Mutating a minibinder against PilT

The starting design was an 89-residue helical minibinder set against the twitching motility protein PilT from Bacillota. All structures and outcomes here were computed, and none was confirmed by experiment.

Target sequence: MIRLVAGDTGEGKTKDLIKMANDAIKTAKGHIVYLDGDSSHIYDLHHNIRYINVSEFPINDYKEFFGFMCGILSEDSDIEQIYVDGILRMVNLPIENSNTKELINKLKTVSDNQKVRFVISVNCDTTGLPVALKEYLVA

Starting design: MELSIVEKLLIKYLSAKNSSKKEKYEYGFVYYVLKRLDFLNLDDSDSESALSGIEEELERLFKKYKNEDAKIFYKFAKRFIKILKKAYR

A model of the two together, with the target as the first chain:
Amino acid sequence: MIRLVAGDTGEGKTKDLIKMANDAIKTAKGHIVYLDGDSSHIYDLHHNIRYINVSEFPINDYKEFFGFMCGILSEDSDIEQIYVDGILRMVNLPIENSNTKELINKLKTVSDNQKVRFVISVNCDTTGLPVALKEYLVA
Amino acid sequence: MELSIVEKLLIKYLSAKNSSKKEKYEYGFVYYVLKRLDFLNLDDSDSESALSGIEEELERLFKKYKNEDAKIFYKFAKRFIKILKKAYR
Repeated sequence: MIRLVAGDTGEGKTKDLIKMANDAIKTAKGHIVYLDGDSSHIYDLHHNIRYINVSEFPINDYKEFFGFMCGILSEDSDIEQIYVDGILRMVNLPIENSNTKELINKLKTVSDNQKVRFVISVNCDTTGLPVALKEYLVA
Repeated sequence: MELSIVEKLLIKYLSAKNSSKKEKYEYGFVYYVLKRLDFLNLDDSDSESALSGIEEELERLFKKYKNEDAKIFYKFAKRFIKILKKAYR
């Protein structure tokens, strides 16, 4: 399953993701990973959640980011949920780009194959979200 | 003969003093694979050939290095390639 959390900067997406991850770890049977673009939120998360600062890795495009996600899953087969805070900044793509759709579709394939839930925030108001991606919105 | 990049990474992994350092060399393997593939077009012949070459090298290394840590590295590397291939079916 993939869930998108959409909204403009300052609409509380990061706080929502942190709350969702902290709530999920209370009942999780597997591991939870939280990907962030910096280290500013590491102390807001439960200590059992694995925090990864993506900027520490030389990831330059969406294909490398996808491979990085596969690497994370290869290291720990017990991961059940991955939270991604600000995917568009990590891959330097606008929401309407066809490569953004390709990335989300590939992550959906991985989610289904590996039985991993993705919760992904995008810096985009709801009117700007492509129709193909609206099925993943948190209602 | 010169050691392959994969064997150099494995040797560094085996020599690492702690789990944090071992993890860095696992990510080194991930980056090596990503750089060779230029990535996500696994149905072209160059990408398929590169993956097959990496898989053959892993099989050779699994026969050469028998210790527990080498087995852990091998399992990680095989799982990574499997996850990649499955994503493109």

The binder laid helices 2 and 4 along the target helix running from Y62 to E75. On helix 2, E23 formed a salt bridge with target R50, Y27 met target F57 and F68, Y31 touched target P58, and L34 covered target G67. Binder loop residues F39 and L40 rested on target K63. On helix 4, F76, R79, F80 and I83 gathered around target C70 to E75, while A87 and Y88 reached target F66.

Trial 1 combined L34Y and R79N, and the model said they weakened the interface. On helix 2, leucine had covered target G67, whereas tyrosine lay against target K63 and E64 and hydrogen bonded to their backbone. On helix 4, N79 kept the arginine's hydrogen bond to the target S74 backbone. Uncovering the glycine may have cost more than the new bonds returned, but the two mutations were not separated.

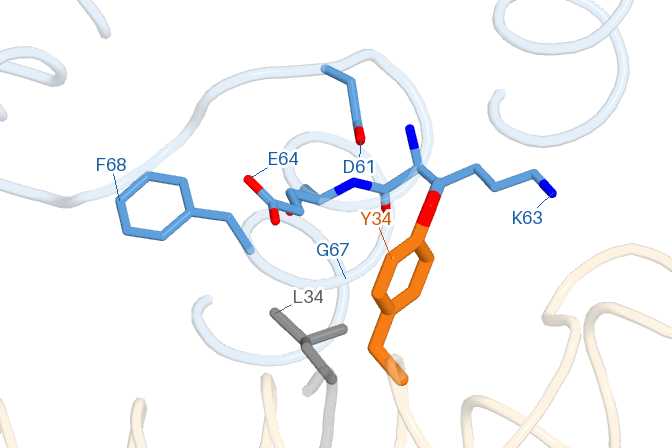
L34Y near target K63, E64 and G67, with the old side chain gray, the new one orange and target residues blue. In every panel, a dashed line is a polar contact in that particular model; the text counts only contacts that most of the models share.

Trial 2 paired E23D with D38W, which, according to the prediction, made the binder worse at holding the target. E23 had bridged to target R50, and loop residue D38 had only grazed target K63. The variant could not be placed reliably, so its contacts were unknown. The shorter aspartate may have fallen short of the arginine, or the tryptophan may have crowded the loop.

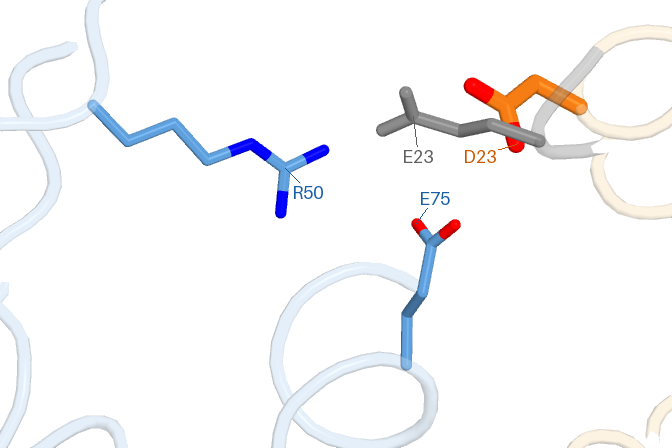
E23D beside target R50 and E75.

In trial 3, the F80D variant's predicted affinity decreased sharply. From helix 4, F80 had lain over target C70 and G71, and with aspartate no dependable binding arrangement emerged. Glycine leaves a shallow hollow on a helix that a flat ring can cover. A small charged group probably left it unfilled and was costly to remove from water.

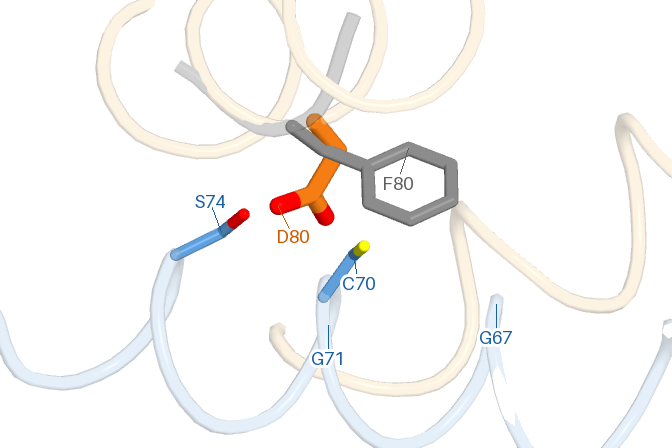
F80D, laid onto the earlier design's pose, with target G67, C70, G71 and S74.

Trial 4 made I83S, and the model said it greatly weakened the interface. The helix 4 isoleucine had nestled among target C70, L73, S74 and Q114, while the serine variant had no trustworthy placement. Serine was probably too small and polar for this largely hydrophobic patch.

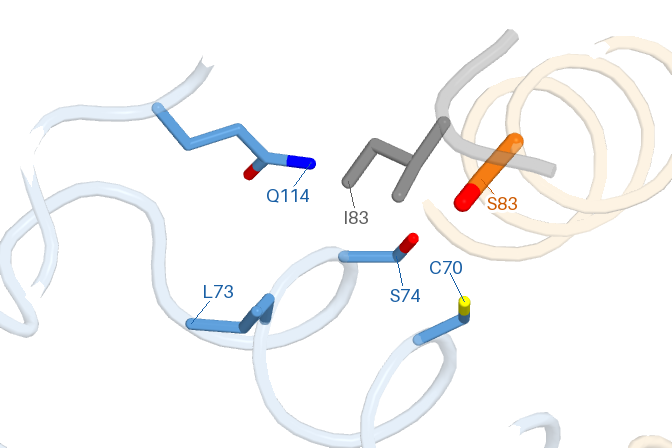
I83S among target C70, L73, S74 and Q114.

Trial 5 tried I83L, which was predicted to make the binder worse at holding the target. Leucine still reached target C70 and Q114 but lost L73 and S74, and binder Y88 came away from target F66 and K106. Since leucine matches isoleucine in size and greasiness, the site appeared to care about where the side chain branched.

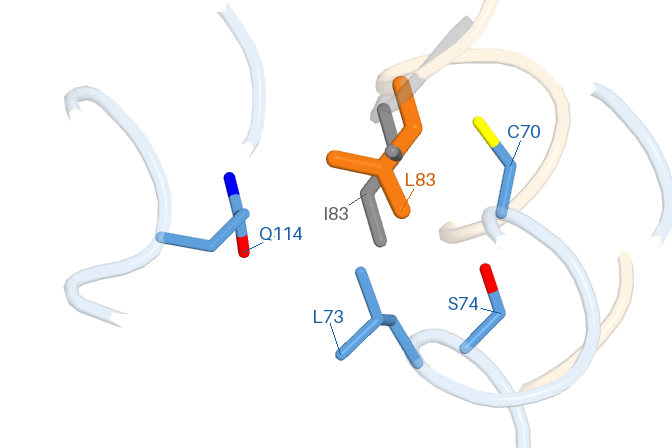
I83L among target C70, L73, S74 and Q114.

In trial 6, K35R and F80H together decreased the computed affinity. K35 on helix 2 had scarcely met target E64, whereas F80 had covered target C70 and G71. The new pose was too uncertain to interpret. A smaller, more polar ring at position 80 was the likelier cause, in keeping with F80D, although K35R could not be cleared.

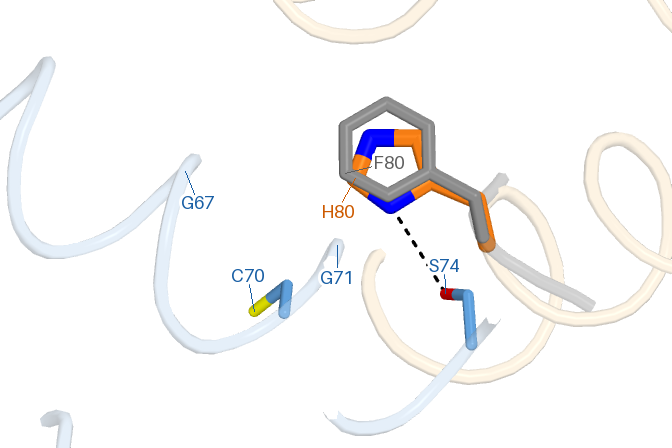
F80H with target G67, C70, G71 and S74.

Trial 7 introduced F39K, and the model said it left the interface about as strong as before. The loop phenylalanine had leaned on target K63, and lysine found no lasting partner, so that contact seemed dispensable. The starting design remained the incumbent.

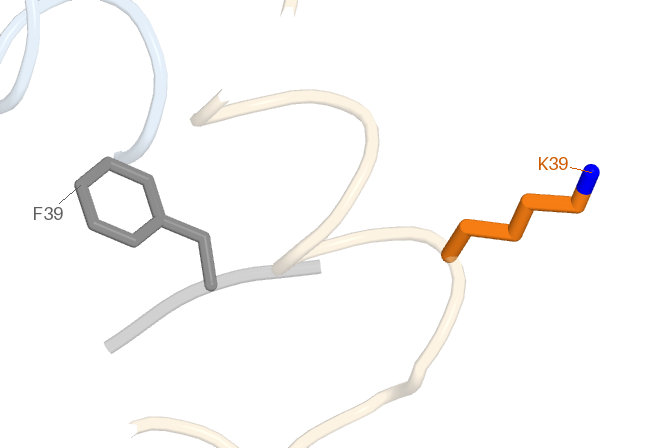
F39K, with the old binder laid onto the new pose and no target residue near enough to draw.

Trial 8 made Y27F, which, according to the prediction, made the binder better at holding the target. The helix 2 ring kept target F57 and F68 and added G71 and I72. Without its hydroxyl, which needs water or a hydrogen bond partner, it could presumably settle further into this nonpolar pocket. The variant became the incumbent, and Y27F was carried forward.

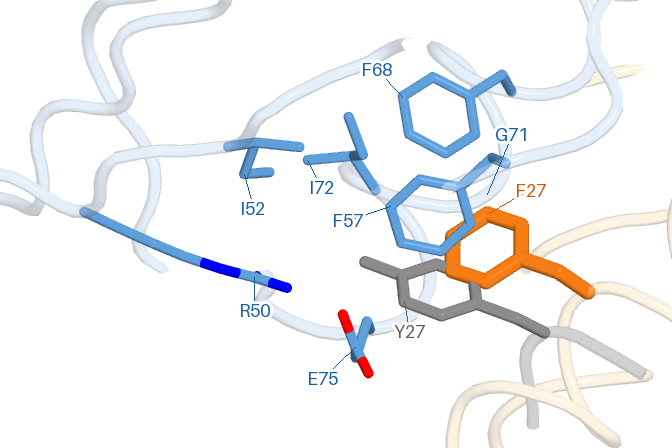
Y27F with target F57, F68, G71 and I72.

In trial 9, the Y31V variant's predicted affinity decreased. Tyrosine on helix 2 had rested against target P58, which valine only brushed. Aromatic rings sit well on proline, and valine probably lacked the reach to offer a substitute contact.

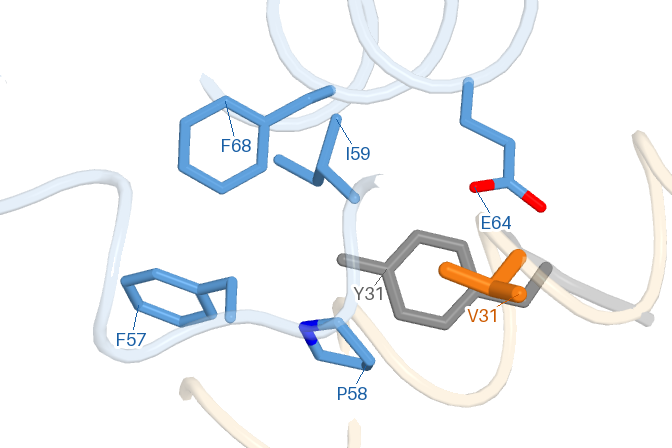
Y31V near target P58, I59 and E64.

Trial 10 combined F27H and F76Y, and the model said they weakened the interface. H27 kept target F57 and F68 but gave up G71 and I72, while Y76 on helix 4 retained the phenylalanine's contacts with target G71, S74 and E75. Binder Y31 also slipped off target P58. As with tyrosine, a polar ring at position 27 seemed to suit the pocket less, though F76Y may have contributed.

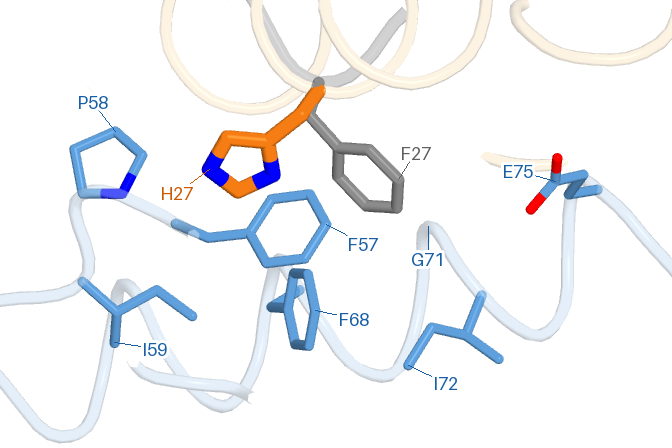
F27H with target F57, F68, G71 and I72.

Trial 11 paired L34M with A87V, and the binder was predicted to be far better at holding the target. M34 covered target G67 as leucine had, and V87 on helix 4 kept target F66 while adding K106. Elsewhere, binder Y31 gained target I59 and E64, binder F39 gained target E102, and binder I83 lost target S74. Valine may have filled space that alanine left open, and flexible methionine may have let helix 2 settle, but neither was tested alone. Both mutations joined Y27F in the new incumbent.

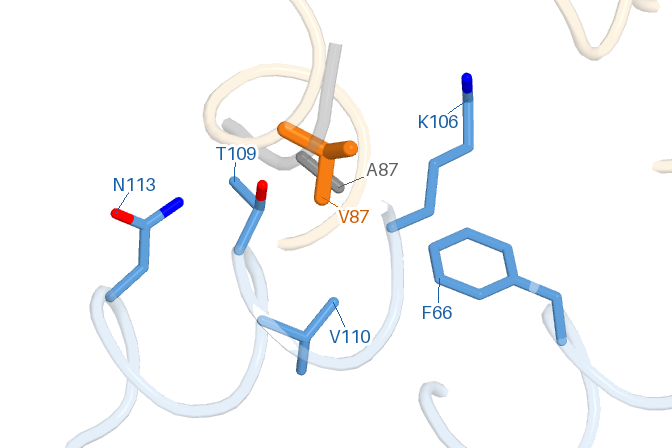
A87V near target F66, K106, T109 and V110.

In trial 12, E23S and F76R together decreased the computed affinity. S23 lost the salt bridge to target R50 and the contact with F57, and hardly reached E75. R76 touched only target E75, where phenylalanine had also covered G71 and S74, and it formed no salt bridge despite the opposite charge. The backbone hydrogen bond from binder F80 to target S74 also disappeared. Either mutation could have been responsible.

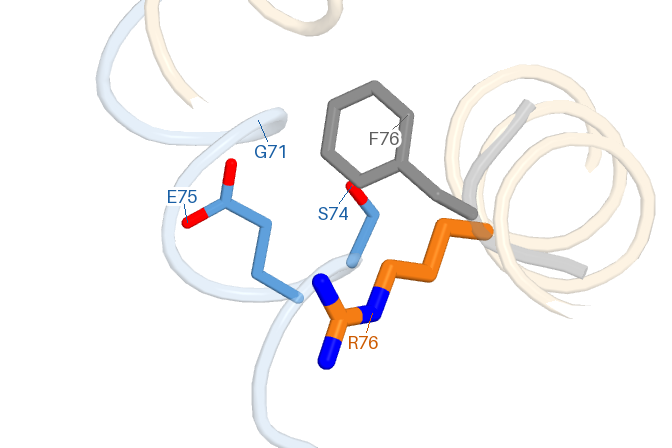
F76R beside target G71, S74 and E75.

Trial 13 made F27V and I83E, and the model said they severely weakened the interface. F27 had filled the pocket around target F57, F68 and I72, and I83 had met target C70, L73 and Q114. No credible pose remained. Shrinking one hydrophobic anchor while charging another plausibly loosened both helices, in unknown proportions.

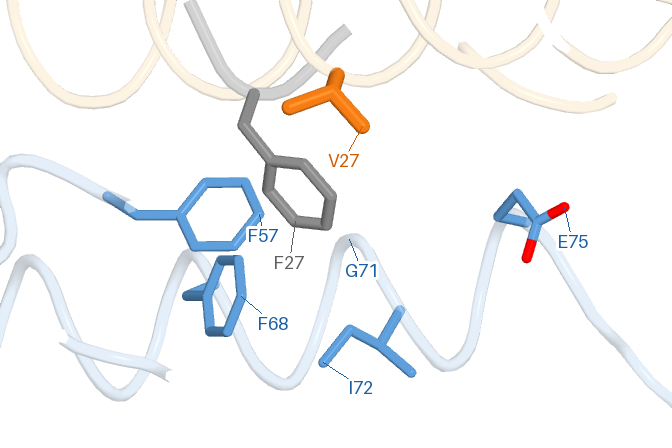
F27V with target F57, F68, G71, I72 and E75.

Trial 14 tried N67S, which, according to the prediction, made the binder no better or worse at holding the target. Neither side chain at this binder loop position engaged the target consistently, and the incumbent stood.

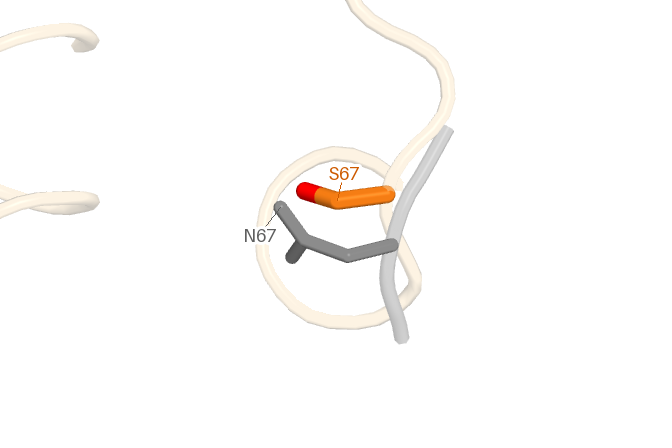
N67S, with no target residue close enough to draw.

In trial 15, the Y31I variant's predicted affinity was roughly maintained. Isoleucine kept target E64 but lost P58 and I59, and binder F39 left target Y62 and K63. Meanwhile binder D38 formed a salt bridge with target K63 and binder L84 reached target C70, which may have compensated. Isoleucine is larger than the valine of trial 9, but the incumbent had also changed, so size was not the only difference. The mutation was not kept.

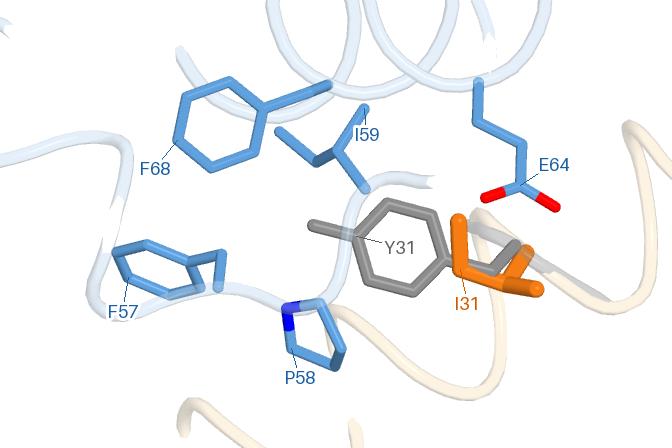
Y31I near target P58, I59 and E64.

Trial 16 combined S45K and Y88F, and the model said the interface was about as strong as before. Position 45 on helix 3 had no stable target partner in either form. Y88 on helix 4 had touched target K106, and F88 did not, but binder L42 took up that contact, perhaps offsetting the loss. Neither mutation was retained.

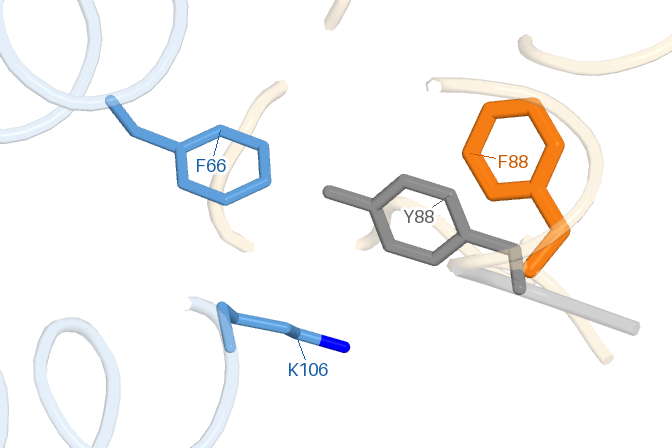
Y88F near target F66 and K106.

Trial 17 paired L9I with E26F, and the binder's predicted hold on the target stayed about the same. Position 9 on helix 1 made no persistent target contact. On helix 2, F26 removed a negative charge near target E75 and lay against that residue and G71. However, binder F76 lost target G71 and S74, and binder F80 lost its backbone hydrogen bond, suggesting that one set of contacts had been traded for another. The incumbent was unchanged.

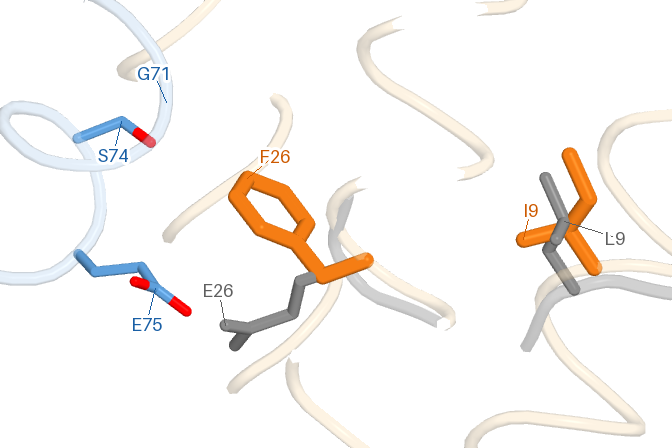
E26F and L9I, with target G71, S74 and E75.

The best design was the one from trial 11, carrying Y27F, L34M and A87V. It was predicted to bind far better than the start, with a confidently modelled interface.

Final design: MELSIVEKLLIKYLSAKNSSKKEKYEFGFVYYVMKRLDFLNLDDSDSESALSGIEEELERLFKKYKNEDAKIFYKFAKRFIKILKKVYR

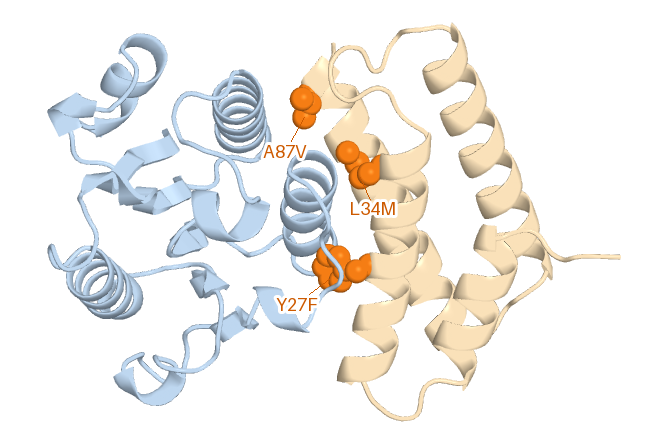
The whole final complex, with the target pale blue, the binder pale orange and the side chains changed by Y27F, L34M and A87V as orange spheres.

Overall, the predictions favored close hydrophobic cover of the target helix around G67, C70 and G71, supplied by binder helices 2 and 4. The clearest preferences on the binder were phenylalanine at 27 for the pocket at target F57, F68 and I72, phenylalanine at 80 over target C70 and G71, and isoleucine at 83, where even leucine fell short. Methionine at 34 and valine at 87 were favored as a pair. Position 31 was served by tyrosine or, in the later design, isoleucine. Binder E23, bridging to target R50, and binder F76 looked worth keeping, though only paired mutations tested them. Changes at binder positions 9, 26, 39, 45, 67 and 88 made little difference where tried. The predictions argued most strongly against small, polar or charged side chains at binder positions 80 and 83, and probably at 27 as well.